Biochemist: The target is a bacterial cytidine deaminase: MEVIHHTSTEVVSSHVRPSKDTYYLGIAKAVAQRATCLRRIYGAVIVNNDEIVSTGYNGAPRGERNCCDTGKCYRRLHQVPHGQMVEKCVAVHAEENAIISASRREMQGATLYLWGMDVETGKELPNPEPCLQCWRRIHNAGIVRVVTMGGDAHAPQSARRD

The starting design is an 88-residue minibinder: NALLERLLERFAERAKDNVLDFLPYYSDEELFEIIANAAYHFLERNGLDVYAIYDAHGGESPEEYEEYERRIYEATEELLRRVRREAQ

Where does it sit?

Structural biologist: Mainly, its first two helices cover target residues E96 to R104 and the strand from V53 to Y57, with target R34 and R137 nearby. All structures and binding outcomes here are computed, not measured.

Biochemist: Call the best design so far the parent sequence. In the first step, do I34Y and Y65W make it stickier?

Structural biologist: No, it is predicted to be far less sticky, with no reliable bound arrangement. Binder I34, in helix 2, rests against target V92 and E96, where tyrosine may be too bulky. Binder Y65 only grazes target R62, but either replacement could be responsible.

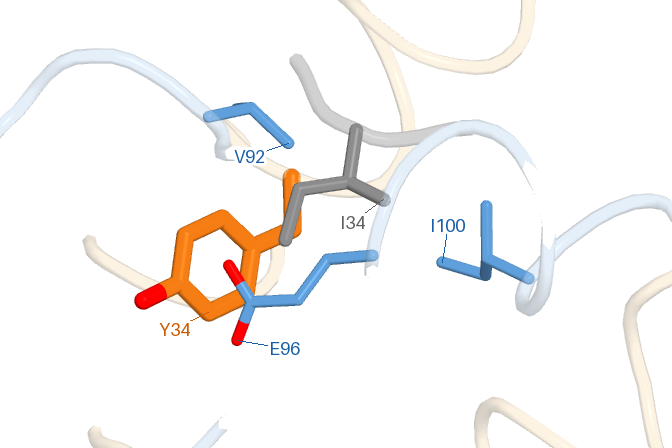
I34Y beside target V92, E96 and I100, with the old side chain gray, the new orange and target residues blue. Only one of the repeated predictions is pictured each time, with dashes for its possible hydrogen bonds; some don't hold up in repeat predictions, and the text doesn't count them.

Biochemist: Do Y51I and D55E improve complementarity?

Structural biologist: No, predicted binding is about unchanged. In helix 3, binder Y51 leans on target R62, whereas neither new residue holds a contact. The binder shifts and its D21 loses a salt bridge to target R137, apparently at little cost. The parent sequence stays.

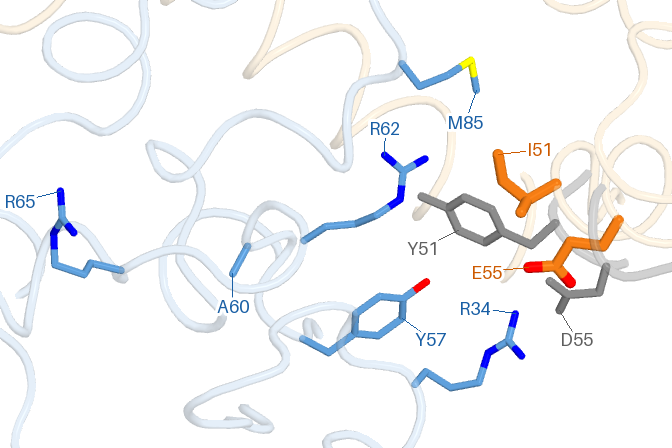
Y51I and D55E with target R34, R62 and R65.

Biochemist: Up, down or flat: how do Y26L and Y40W affect binding?

Structural biologist: Sharply down in the prediction, with no dependable placement. Binder loop residue Y26 hydrogen-bonds to target E96 and touches target Q133 and R137. Leucine cannot make that bond, though enlarging binder Y40, which brushes target P61, may also hurt.

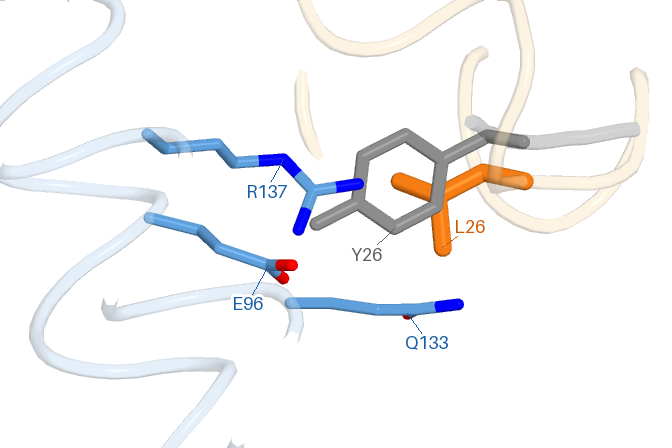
Y26L with target E96, Q133 and R137.

Biochemist: Do Y26F and Y54G give better affinity than the parent sequence has?

Structural biologist: No, far poorer predicted affinity, and the pose is uncertain. Phenylalanine keeps the ring but lacks the hydroxyl that bonds to target E96. Glycine removes packing against target R65 and may loosen helix 3, so the blame cannot be divided.

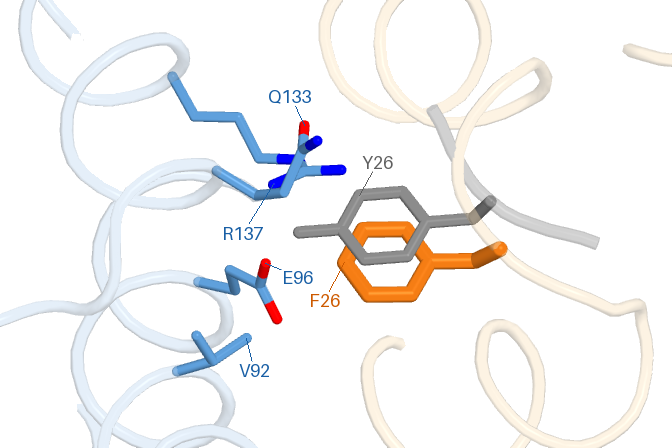
Y26F with target V92, E96, Q133 and R137.

Biochemist: Do R45H and Y51W make the binder stickier?

Structural biologist: No, much less sticky in the model, which cannot place it reliably. Binder R45, in helix 2, hydrogen-bonds to target S101 and the backbone of target T55; histidine probably falls short. Position 51 tolerates isoleucine, but tryptophan might crowd target R62.

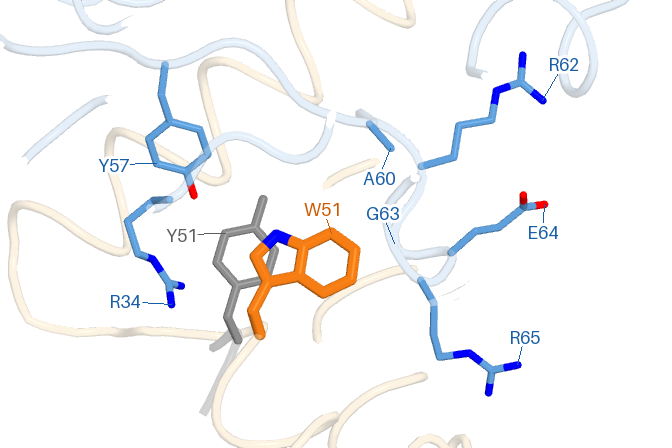
Y51W with target Y57, R62 and R65.

Biochemist: Do E33G and H41F improve the fit?

Structural biologist: No, predicted binding worsens greatly, leaving no convincing pose. Binder H41 hydrogen-bonds to target T55 and lies against target Y57, and phenylalanine lacks the polar atoms for such bonds. Glycine gives up packing against target P61 and may destabilize helix 2.

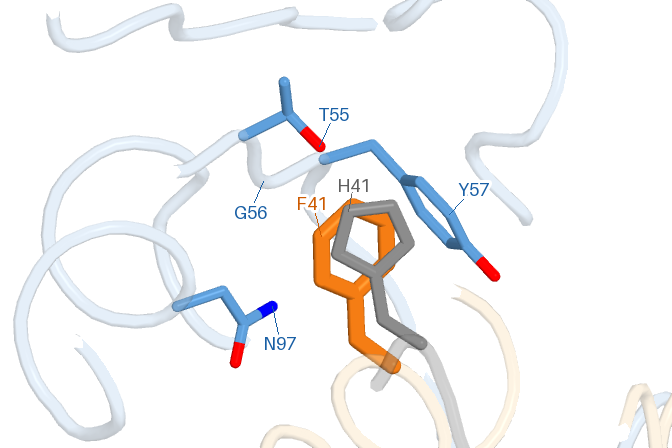
H41F with target T55, Y57 and N97.

Biochemist: Up, down or flat for A15I with I34V?

Structural biologist: Far down, as computed, with the placement unresolved. Binder A15, in helix 1, sits against target I100, perhaps with no room for isoleucine. Valine shortens the side chain that meets target V92 and E96. Either could spoil a close fit.

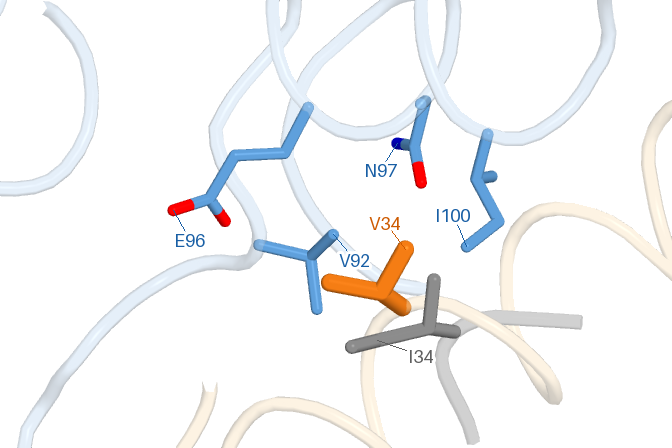
I34V with target V92, E96 and I100.

Biochemist: Do R14E and Y26F give better affinity?

Structural biologist: No, expected affinity is far poorer, with no trustworthy pose. Binder R14 forms a salt bridge with target E106 and bonds to the backbone of target S101; glutamate would likely repel E106. Y26F again accompanies a large loss, but never appears alone.

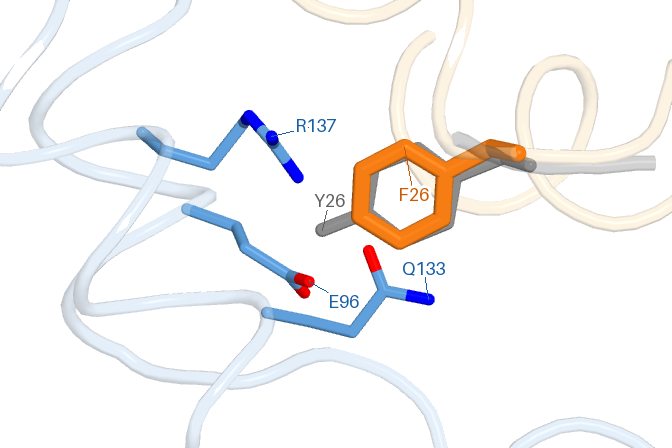
Y26F, laid onto the earlier design's pose, with target E96, Q133 and R137.

Biochemist: Do N18Y and E30K make it stickier?

Structural biologist: No, far less sticky by prediction, and no clear arrangement emerges. Binder N18, in helix 1, hydrogen-bonds to target R104 and the target backbone at I99, I100 and A102. Tyrosine probably cannot reproduce that compact amide's network. Binder E30 has no lasting contact, making it the weaker suspect.

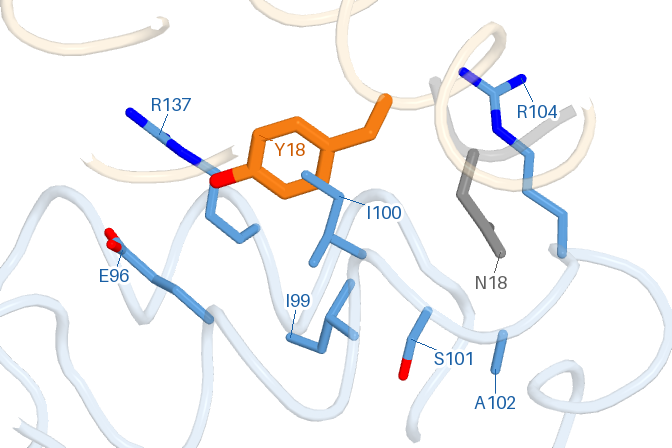
N18Y with target I99, I100, A102 and R104.

Biochemist: Do H41N and D55E improve complementarity?

Structural biologist: No, modelled binding is essentially unchanged. Binder N41 trades histidine's bonds to target T55 for one to the backbone of target Y57, and adds packing against target N97, seemingly an even exchange. Binder E55 only skims target R34. The starting design remains the parent sequence.

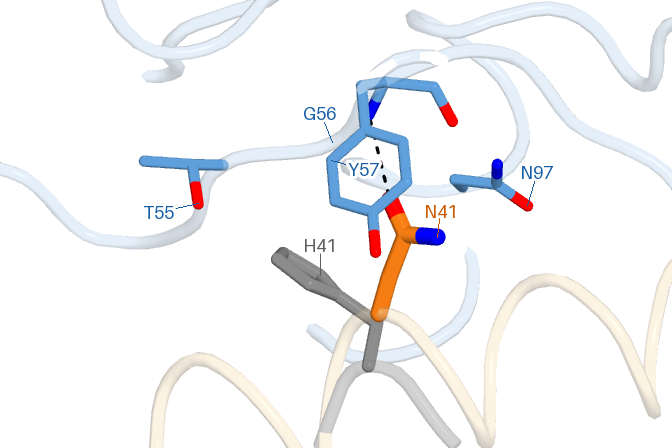
H41N with target T55, Y57 and N97.

Biochemist: Up, down or flat for H41Q with E67R?

Structural biologist: Up, by a large predicted margin, and both enter the parent sequence. Binder Q41 also leaves target T55, bonding to the backbone of target Y57 and nestling against Y57 and N97. Binder A38 and R45 gain hydrogen bonds to target N97 and S54 respectively, while binder Y25 and Y26 lose some contacts.

Asparagine reaches the same partners, so contacts alone don't explain the gain. Glutamine's extra length may allow better geometry, or binder R67, in helix 4, may help without steadily touching the target.

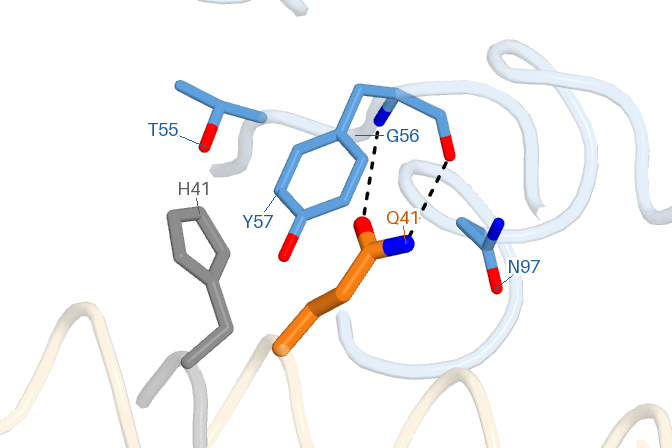
H41Q with target T55, Y57 and N97.

Biochemist: Do F22L and Q41N give better affinity than this new parent sequence has?

Structural biologist: No, poorer predicted affinity. Both positions keep their target partners: I100 and R137 for leucine, Y57 and N97 for asparagine. Binder F11 gains contact with target I100, but binder V19 loses it, and binder D21 lets go of target N140. The smaller side chains may seat the helices less well.

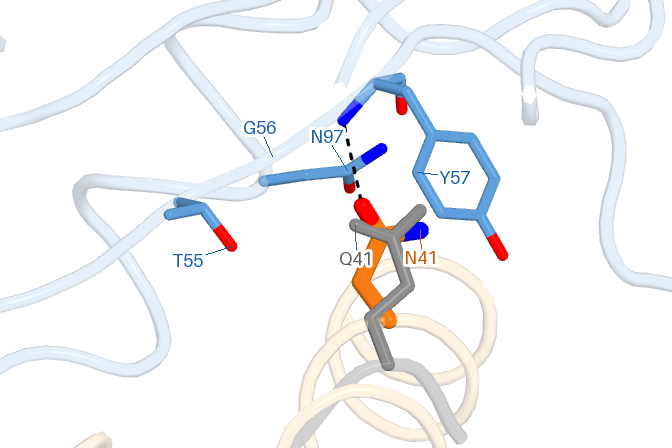
Q41N with target T55, Y57 and N97.

Biochemist: Do S61A and E66L make it stickier?

Structural biologist: Yes, it is predicted to be stickier, and both carry forward. Neither binder position, in a loop and helix 4 respectively, steadily touches the target before or after. Binder I34 gains packing against target E96, and binder N37 switches its hydrogen bond from target N97 to the backbone of target A60. The benefit is presumably indirect.

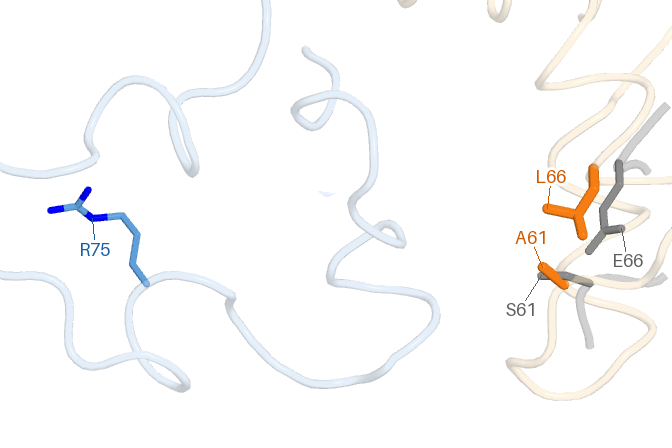
S61A and E66L with target R75.

Biochemist: Do Q41R and E44D improve complementarity?

Structural biologist: No, computed binding worsens drastically, without a credible pose. Arginine may be too large for glutamine's place between target Y57 and N97. Binder E44 forms a salt bridge with target R34 and a hydrogen bond with target Y57, which the shorter aspartate may struggle to reach.

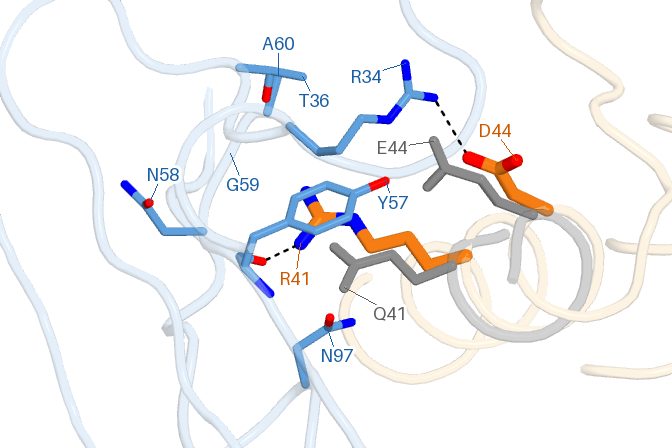
Q41R and E44D with target R34, Y57 and N97.

Biochemist: Up, down or flat for N37F with Y54E?

Structural biologist: Down, in the prediction. Binder F37 keeps asparagine's packing against target G59 and V92 and spreads onto target Y57 and N58, but loses the backbone bond to target A60. Binder E54 loses tyrosine's contact with target R65. The added packing apparently cannot offset the losses.

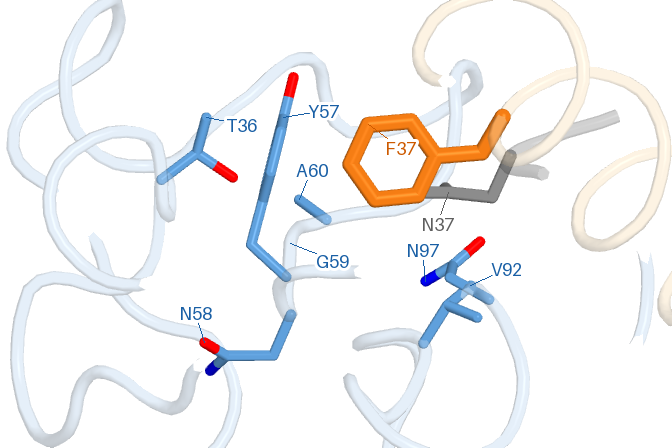
N37F with target Y57, N58, G59, A60 and V92.

Biochemist: Which design is best overall?

Structural biologist: The one carrying H41Q, S61A, E66L and E67R, predicted to bind far better than the start: NALLERLLERFAERAKDNVLDFLPYYSDEELFEIIANAAYQFLERNGLDVYAIYDAHGGEAPEEYLRYERRIYEATEELLRRVRREAQ

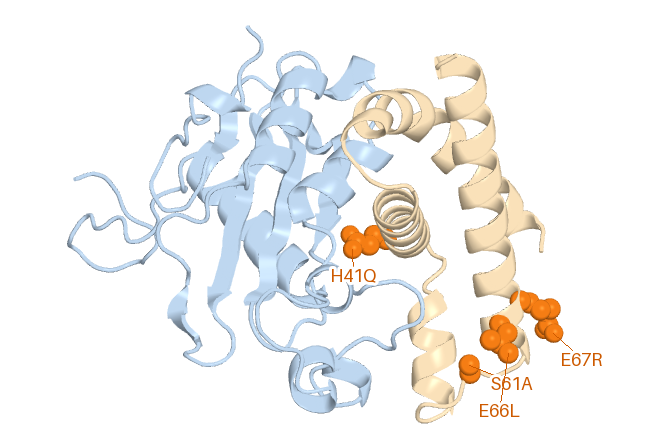
The final complex, with the target pale blue, the binder pale orange and side chains that differ from the start as orange spheres.

Biochemist: What does this target want from a binder?

Structural biologist: The predictions favor snug nonpolar packing from binder A15, V19, F22 and A38 around target I100, and from binder I34 against target V92. They favor amides that reach the target backbone at binder N18, N37 and Q41, and a hydroxyl at binder Y26 for target E96. Complementary charges surround these: binder R14 for target E106, binder D21 for target R104 and R137, and binder E44 for target R34.

Because replacements come in pairs, individual preferences remain inferences. Still, the predictions argue against adding bulk at binder positions 15 and 18, resizing 34, putting phenylalanine or arginine at 41, shortening 44 or 45, reversing the charge at 14, or removing the hydrogen-bonding groups at 26 and 37.